Side-chain choices in an antibody against a bacterial toxin

The target was a bacterial toxin, or one domain of it: MLKILTSPEAENDLDEIWWYIAQDNPDSADKLLDEIEETSRKLARFINMGRSRDELHPGLKSFPVGMYLIFYMPICGGIEIVRVLHGMMDIDSFF

The starting antibody Fv, with each chain numbered sequentially, was: VH: QVQLVQSGAEVKKPGSSVKVSCKASGGSFSNVRISWVRQAPGQGLEYLGYIVPVYDKINYNEKFKGRVTITADKSTSTAYMELSSLRSEDTAVYYCARSAIEPFSPNYLMEVWGQGTMVTVSS VL: DVVMTQSPLSLPVTLGQPASISCRSSQSLVDRRGKTYLNWFQQRPGQSPRRLIYKISNRDSGVPDRFSGSGSGTDFTLKISRVEAEDVGVYYCMQSSVSPSTFGQGTKLEIK

This is the structural model for those sequences.
């Protein structure tokens, strides 16, 4: 019903996050990705929950999950997940 | 273009420790992983562990039973690997290798390698 | 630990002929997200290893298209369509799907 599109870059981000955490604990990696998915469904319903990130890209919003940030944009009928990045990364280099 | 420059060859006695450095030039430690791999003379490659300096995340190959310590100094863009309680079978060339975390970190594991550091353990 | 087994260990090849190197894992390398982190490295005599192929079949930048990788699950192959003199060296597969990362024993490619 609501669209949640995930960019190729964000799919790779999720693979990377899973891999990093799964080196220590695969179940914890699964739990984090489940939390990201659940949060993405909430963001699709309540698009303005996230913080405006227009300084990075016009219309971009971000929302935290643990140590990570979901970067997303509104689209017709939902959202697009643009990136999912660790909050300690140099965020500007991804945009 | 990123290069990894390692410290020079070392000769060590059994029971001692060695600390090998790996300095990144032409790049930064902002979004990288530094892995350590060794190669005994005439042998294949063996993984030791890695560090992600920006998170202070460290992973060790359990085979080394706490003998390996991996650290990094972000201010100098230098990673270190220390191997303690040295044995003759630890004689090897020790390599560092880097992977970009962003955006393709797992896809680009060990894309750039240092020149290697020969460590000889003999009495 | 996942054991990576390469075949053959020694591979004499005539210039211009194809070469094929097999790599087999002791367990499936498909992770819970359906990804496989199987890489190939080349080590020329007296040099550090160089990555050729990542994630089974993706060539690194600057790697000639005569190199190709394939496989799935537990069986993986590196192919060189036409061997050139600069291809002499030892080839290693490496998996990073299951901690710790492990390498195959290496395959020494030589020109007859």
């Amino acid at each position: 019903m609501l669209k949640i599109l995930t960019s190729p870059e964000a799919e790779n981000d999720l693979d990377e996050i899973w891999w990093y955490i799964a080196q220590d604990n695969p179940d914890s990696a699964d739990k984090l990705l489940d939390e990201i998915e659940e949060t993405s469904r909430k963001l699709a319903r309540f698009i303005n929950m996230g913080r405006s990130r227009d300084e990075l890209h016009p219309g971009l919003k971000s929302f935290p999950v643990g140590m990570y940030l979901i970067f997303y944009m509104p689209i017709c009928g939902g959202i697009e997940i643009v990136r999912v990045l660790h909050g300690m990364m140099d965020i500007d280099s991804f945009f | 273009q990123v290069q990894l420059v390692q410290s020079g060859a070392e000769v060590k006695k059994p029971g001692s420790s060695v600390k090998v450095s790996c300095k990144a030039s032409g790049g930064s430690f902002s979004n990288v992983r530094i892995s350590w791999v060794r190669q005994a003379p005439g042998q294949g490659l063996e993984y030791l562990g890695y560090i992600v300096p920006v998170y202070d995340k460290i992973n060790y190959n359990e085979k080394f039973k706490g003998r390996v310590t991996i650290t990094a100094d972000k201010s100098t863009s230098t990673a270190y690997m220390e191997l303690s309680s040295l044995r003759s079978e630890d004689t090897a060339v020790y390599y560092c290798a880097r992977s970009a975390i962003e955006p393709f970190s797992p896809n680009y594991l060990m894309e750039v390698w240092g020149q290697g550091t020969m460590v000889t353990v003999s009495s | 630990d996942v054991v990576m087994t390469q075949s053959p260990l020694s591979l004499p090849v005539t210039l211009g002929q194809p070469a094929s190197i097999s790599c087999r894992s002791s367990q499936s390398l498909v992770d819970r997200r359906g990804k496989t982190y199987l890489n190939w490295f080349q080590q020329r005599p007296g040099q550090s290893p160089r990555r050729l192929i990542y994630k089974i079949s993706n060539r690194d930048s600057g790697v000639p298209d005569r190199f190709s990788g394939s496989g799935s699950g537990t069986d993986f192959t590196l192919k060189i369509s036409r061997v050139e003199a600069e291809d002499v060296g030892v080839y290693y597969c490496m998996q990073s799907s299951v901690s710790p990362s492990t390498f195959g024993q290496g395959t020494k490619l030589e020109i007859k």

All structures and binding effects described here were computed, and however plausible, none was measured.

1. H:F104L + L:R33L was strongly disfavored by the calculation relative to the starting baseline (H: and L: mark the heavy and light chains; target residues have no prefix). In CDR-L1, L:Arg33 had formed salt bridges with Glu11 and Asp15 and lain against Leu14, Trp18 and Leu33, whereas H:Phe104 in CDR-H3 had no stable contact. The variant could not be placed reliably. Losing the arginine seemed the likelier cause, but the mutations were not separated.

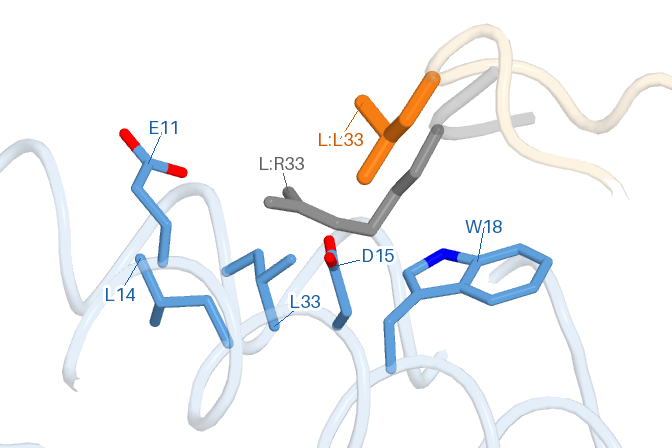
L:R33L laid onto the earlier pose, with the old side chain gray, the new one orange, and target Glu11, Leu14, Asp15, Trp18 and Leu33 blue. Each close-up shows one of several predicted models, with close polar atoms joined by dashes; the description keeps to bonds found in a majority of the models.

2. H:R33M was predicted to be beneficial and became the baseline. The arginine in CDR-H1 had rested against Trp19; methionine kept that contact and also reached Tyr20. A flexible, uncharged side chain probably suited this aromatic patch, where the arginine had made no salt bridge.

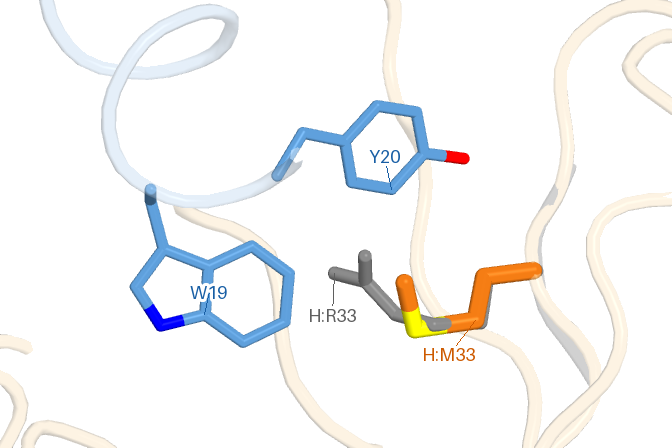
H:R33M beside target Trp19 and Tyr20.

3. L:D31Y gave a poorer predicted binder and was dropped. Aspartate and tyrosine both touched Trp18 from CDR-L1, but the neighboring L:Arg32 changed partners. It left Pro26 and Asp27 for Leu33, a salt bridge with Asp34 and a hydrogen bond to the Asp30 backbone. The bulky ring may have pushed that arginine out of a better arrangement.

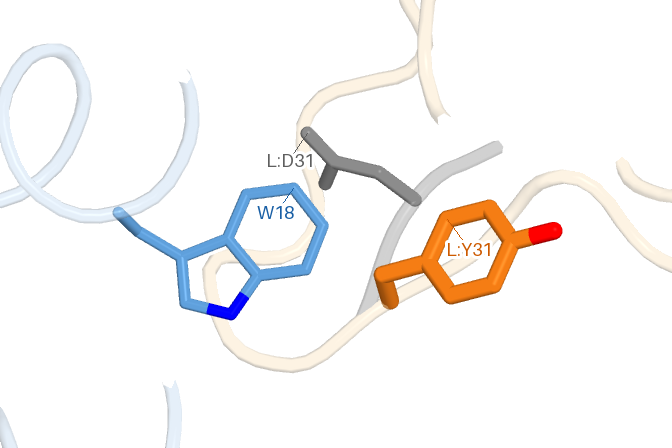
L:D31Y beside target Trp18.

4. With L:R33Y, predicted affinity was much lower, and the baseline stood. Tyrosine could offer a surface to Leu14, Trp18 and Leu33, but could not replace the arginine's salt bridges to Glu11 and Asp15. No dependable model of the complex emerged, so the need for positive charge was an inference, although this mutation alone sufficed for a large loss.

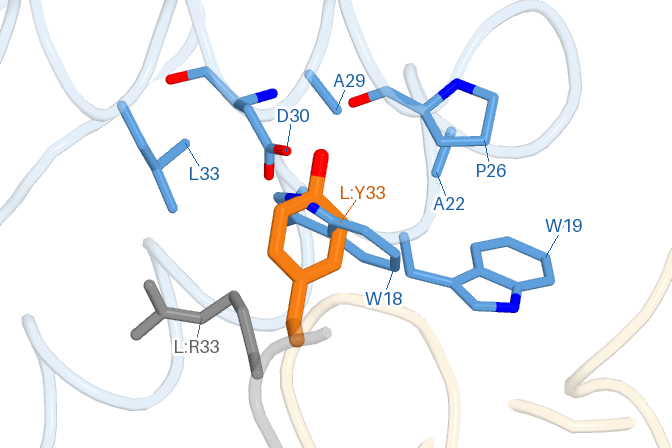
L:R33Y laid onto the earlier pose, among target residues including Trp18, Trp19, Asp30 and Leu33.

5. H:V54F was predicted to be highly deleterious and was not kept. This CDR-H2 valine had only grazed Met88, so lost contacts hardly explained the result, and the variant's binding geometry was uncertain. The larger phenyl ring may not have fitted without disturbing the loop or its approach to the target.

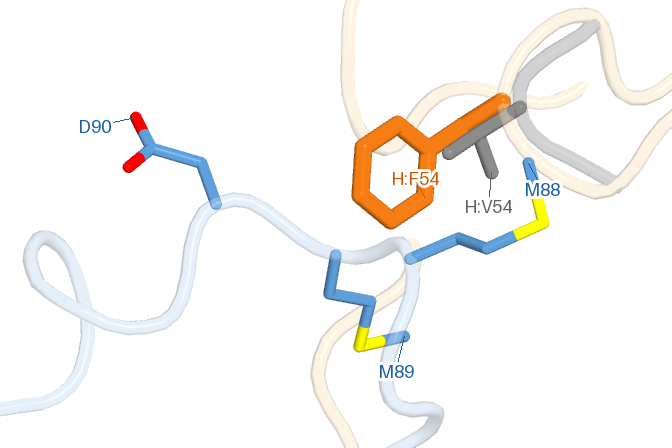
H:V54F superimposed on the earlier pose, near target Met88, Met89 and Asp90.

6. The calculation strongly disfavored H:Y108E + L:Y37A, leaving the baseline unchanged. L:Tyr37 in CDR-L1 had leaned on Trp19, while H:Tyr108 in CDR-H3 had no persistent target partner. Alanine removed an aromatic surface, and glutamate added negative charge near an acidic stretch of the target. Either could have mattered, and the variant yielded no trustworthy pose to inspect.

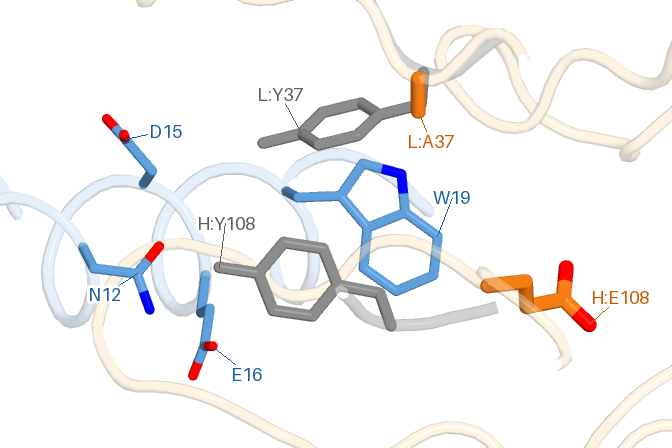
L:Y37A and H:Y108E laid onto the earlier pose, with target Asn12, Asp15, Glu16 and Trp19.

7. H:Y55L made a better predicted binder and joined H:R33M in the baseline. The CDR-H2 tyrosine had contacted Tyr20 and His86. Leucine retained both and added Met88, on a target loop. Its compact, branched side chain probably fitted this largely nonpolar surface more closely than the flat ring had.

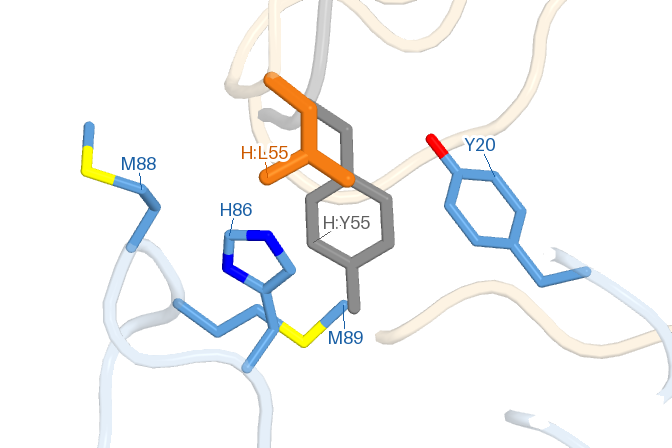
H:Y55L among target Tyr20, His86, Met88 and Met89.

8. Predicted affinity was lower with H:S105N, so serine stayed. At this CDR-H3 position, both residues touched Glu16 and hydrogen-bonded to it. The contacts therefore did not explain the difference, though the longer amide may have made its bond with less comfortable geometry.

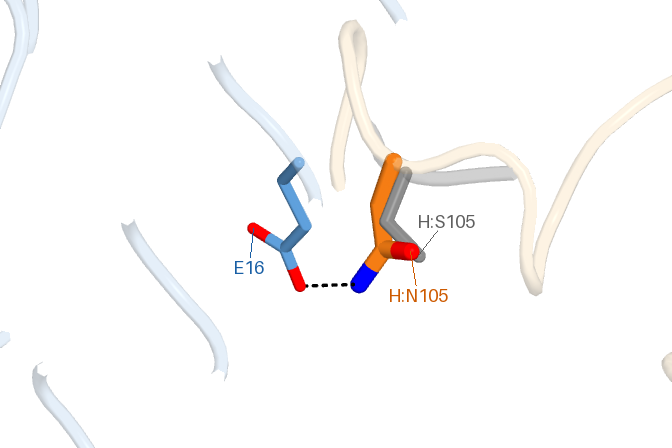
H:S105N beside target Glu16.

9. H:M33L + L:Y37E was predicted to be deleterious and was set aside. Leucine did not maintain the methionine's contacts with Trp19 and Tyr20, and glutamate merely brushed Trp19 where the tyrosine had packed against it. Elsewhere, H:Pro106 lost contact with Glu16, while H:Lys57 gained a hydrogen bond to the Tyr20 backbone. Both mutations thinned the packing around the aromatic patch, so neither could be blamed alone.

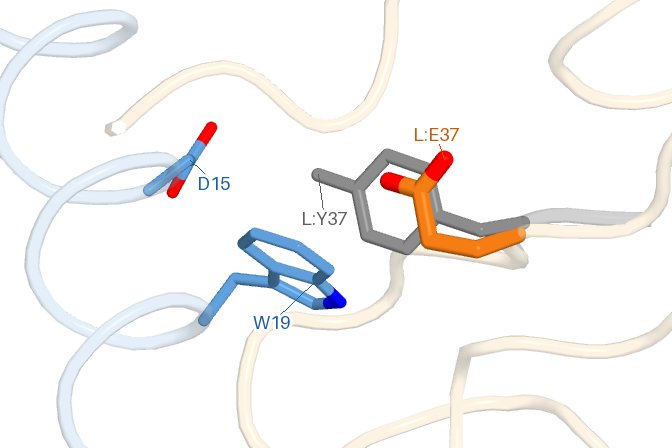
L:Y37E with target Asp15 and Trp19.

10. L:R33N + L:Y37D produced a far poorer predicted binder and was discarded. Its placement on the target was unresolved. Asparagine lacked the charge and reach with which arginine had engaged Glu11 and Asp15, and aspartate lacked the ring that had met Trp19. Together they also made CDR-L1 more negative, which presumably suited the acidic helix opposite poorly.

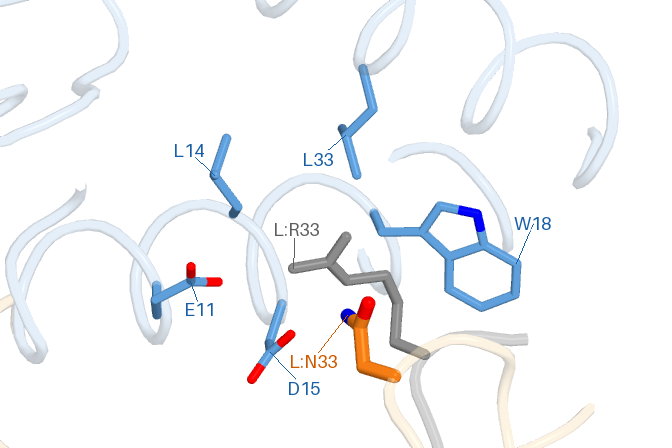
L:R33N laid onto the earlier pose, with target Glu11, Leu14, Asp15, Trp18 and Leu33.

11. H:E102N + L:D31N was favored by the calculation, and both mutations entered the baseline. H:Glu102 in CDR-H3 had made no lasting contact, whereas asparagine lightly touched Glu16, Met89 and Phe94. L:Asn31 met Trp18 as the aspartate had, and H:Lys57 lost its contact with Tyr20. These modest changes explained little. Removing negative charge near an acidic surface may have eased repulsion, but each mutation's share was unknown.

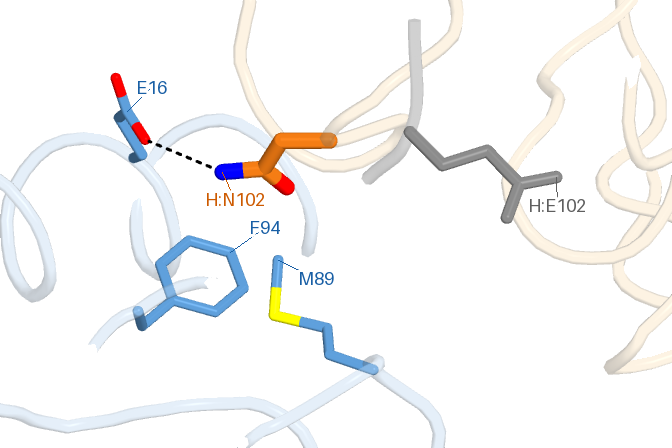
H:E102N with target Glu16, Met89 and Phe94, the old binder laid onto the new pose.

12. H:P106S was predicted to be neutral, and proline was retained. The CDR-H3 proline had sat against Glu16 and Trp19. Serine kept the Trp19 contact and hydrogen-bonded to Glu16 through its own backbone and side chain. Glu16 also gained a hydrogen bond with L:Tyr37 and a salt bridge with L:Lys55, but parted from H:Ser105, while H:Leu55 lost Met88. The gains and losses apparently balanced.

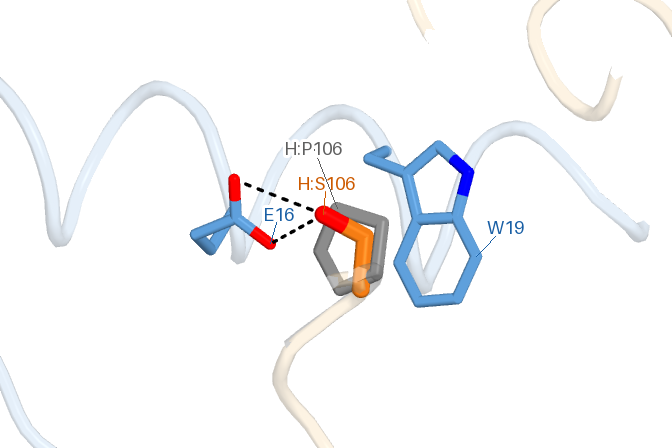
H:P106S beside target Glu16 and Trp19.

13. L:N31L lowered predicted affinity sharply and was rejected. Leucine still touched Trp18. H:Met33 exchanged Tyr20 for Trp19, and L:Arg33 gained packing against Leu14 and Asp15, none of which accounted for so large a drop. Taken with variant 3, the result suggested that this position needed a small polar side chain, perhaps to support the shape of CDR-L1.

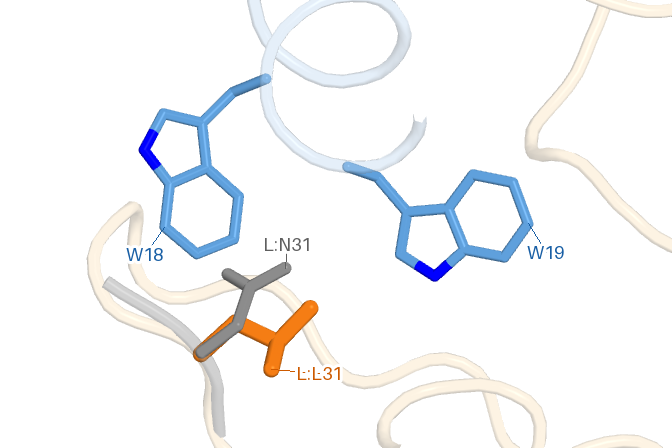
L:N31L near target Trp18 and Trp19.

14. The calculation showed no clear preference for L:K35H, and the baseline kept lysine. In CDR-L1, histidine remained against Asp15 but replaced the salt bridge with a hydrogen bond, and L:Arg33 lost its salt bridge to Glu11. A polar partner for Asp15 thus seemed sufficient at this position, even without a full positive charge.

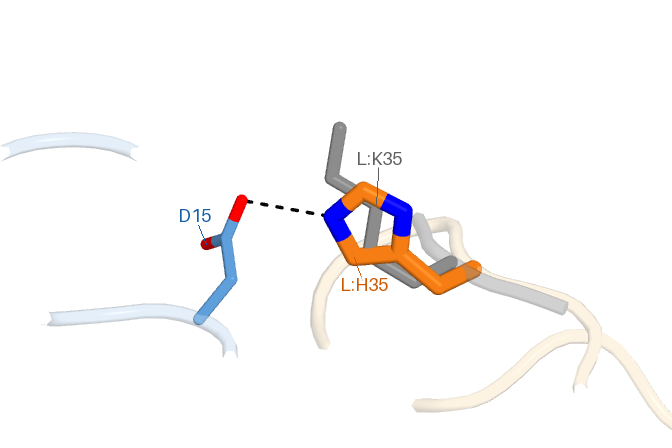
L:K35H beside target Asp15.

15. L:N31Y was predicted to be severely deleterious, so asparagine remained. The Trp18 contact survived, but L:Arg32 lost Pro26 and its salt bridges to Asp27 and Asp30, gaining only a hydrogen bond to the Asp30 backbone. New contacts of H:Met33 with Trp19 and H:Lys57 with Tyr20 evidently did not compensate. As in variant 3, tyrosine appeared to dislodge its neighbor.

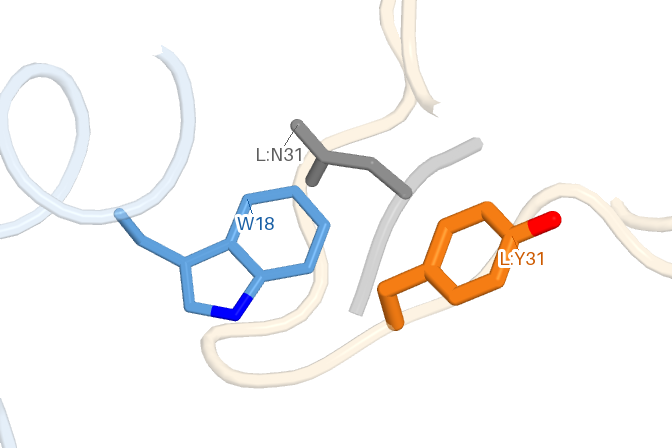
L:N31Y beside target Trp18.

16. H:P106D was a much poorer predicted binder and was not carried forward. Aspartate gave up the proline's packing against Glu16 and Trp19, making only a hydrogen bond from its backbone to Glu16, and H:Ser105 lost its own bond to that residue. H:Asn31 picked up Met89 and the Asp90 backbone, and H:Met33 reached Trp19. Since serine had been tolerated, the likely problem was negative charge beside Glu16, perhaps compounded by the lost packing.

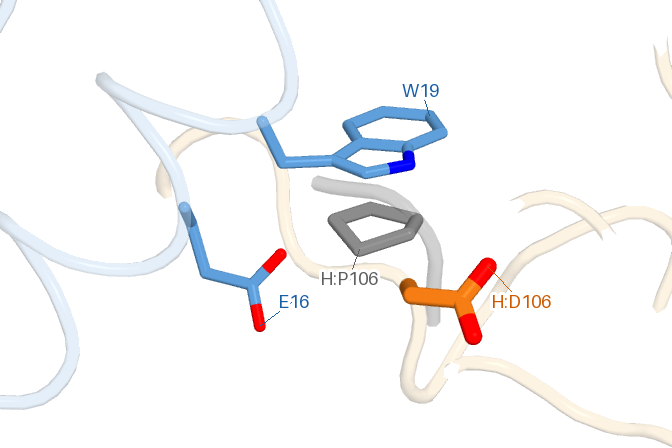
H:P106D with target Glu16 and Trp19.

17. Predicted affinity was essentially unchanged by H:K57H + H:P106G, and the baseline held. In CDR-H2, histidine traded the lysine's salt bridge with Asp24 for hydrogen bonds to Tyr20 and Asp24 and packing against Tyr20. Glycine lost the proline's packing but bonded to Glu16 through its backbone, and Glu16 again engaged L:Tyr37 and L:Lys55. Both mutations may have been tolerated, or their effects may have offset each other.

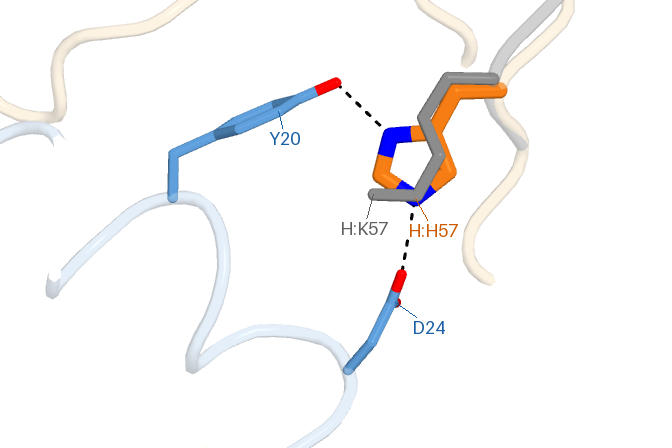
H:K57H with target Tyr20 and Asp24.

The best design overall was variant 11, a far better predicted binder than the start, with a confidently modelled interface. It carried H:R33M + H:Y55L + H:E102N + L:D31N: VH: QVQLVQSGAEVKKPGSSVKVSCKASGGSFSNVMISWVRQAPGQGLEYLGYIVPVLDKINYNEKFKGRVTITADKSTSTAYMELSSLRSEDTAVYYCARSAINPFSPNYLMEVWGQGTMVTVSS VL: DVVMTQSPLSLPVTLGQPASISCRSSQSLVNRRGKTYLNWFQQRPGQSPRRLIYKISNRDSGVPDRFSGSGSGTDFTLKISRVEAEDVGVYYCMQSSVSPSTFGQGTKLEIK

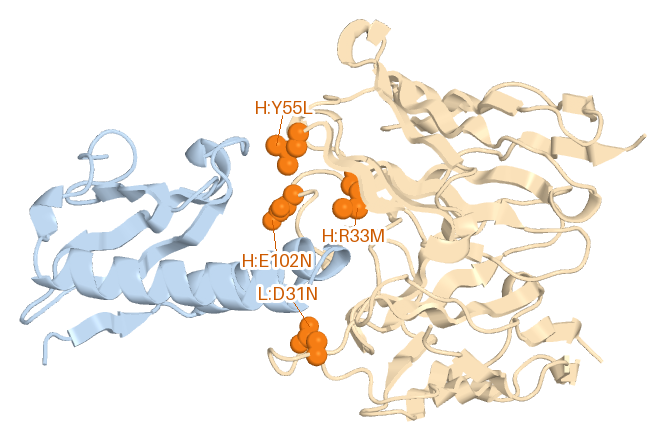
The whole final complex, with the target pale blue, the binder pale orange and the side chains that differ from the start as orange spheres.

For this target, the predictions favored a binder that met acidic residues with basic or polar groups and covered the aromatic residues between them. On the light chain, that meant L:Arg33 facing Glu11 and Asp15, L:Arg32 facing Asp27 and Asp30, and lysine or histidine at L:35 for Asp15. A small polar residue was preferred at L:31, beside Trp18. The L:Tyr37 ring on Trp19 also appeared worth keeping, although it was never changed alone.

On the heavy chain, the predictions favored medium-sized nonpolar side chains: methionine at H:33 against Tyr20, and leucine at H:55 against His86 and Met88. In the final model, H:Phe104 also covered Tyr20, His86 and Met89. Near Glu16, uncharged residues were preferred, with serine at H:105, proline or serine at H:106 and, on the evidence of a paired change, asparagine at H:102.

The calculations argued against replacing L:Arg33, placing leucine or tyrosine at L:31, enlarging H:Val54 to phenylalanine, or setting a carboxylate beside Glu16. Extra hydrogen bonds brought no predicted advantage when they came at the expense of existing contacts.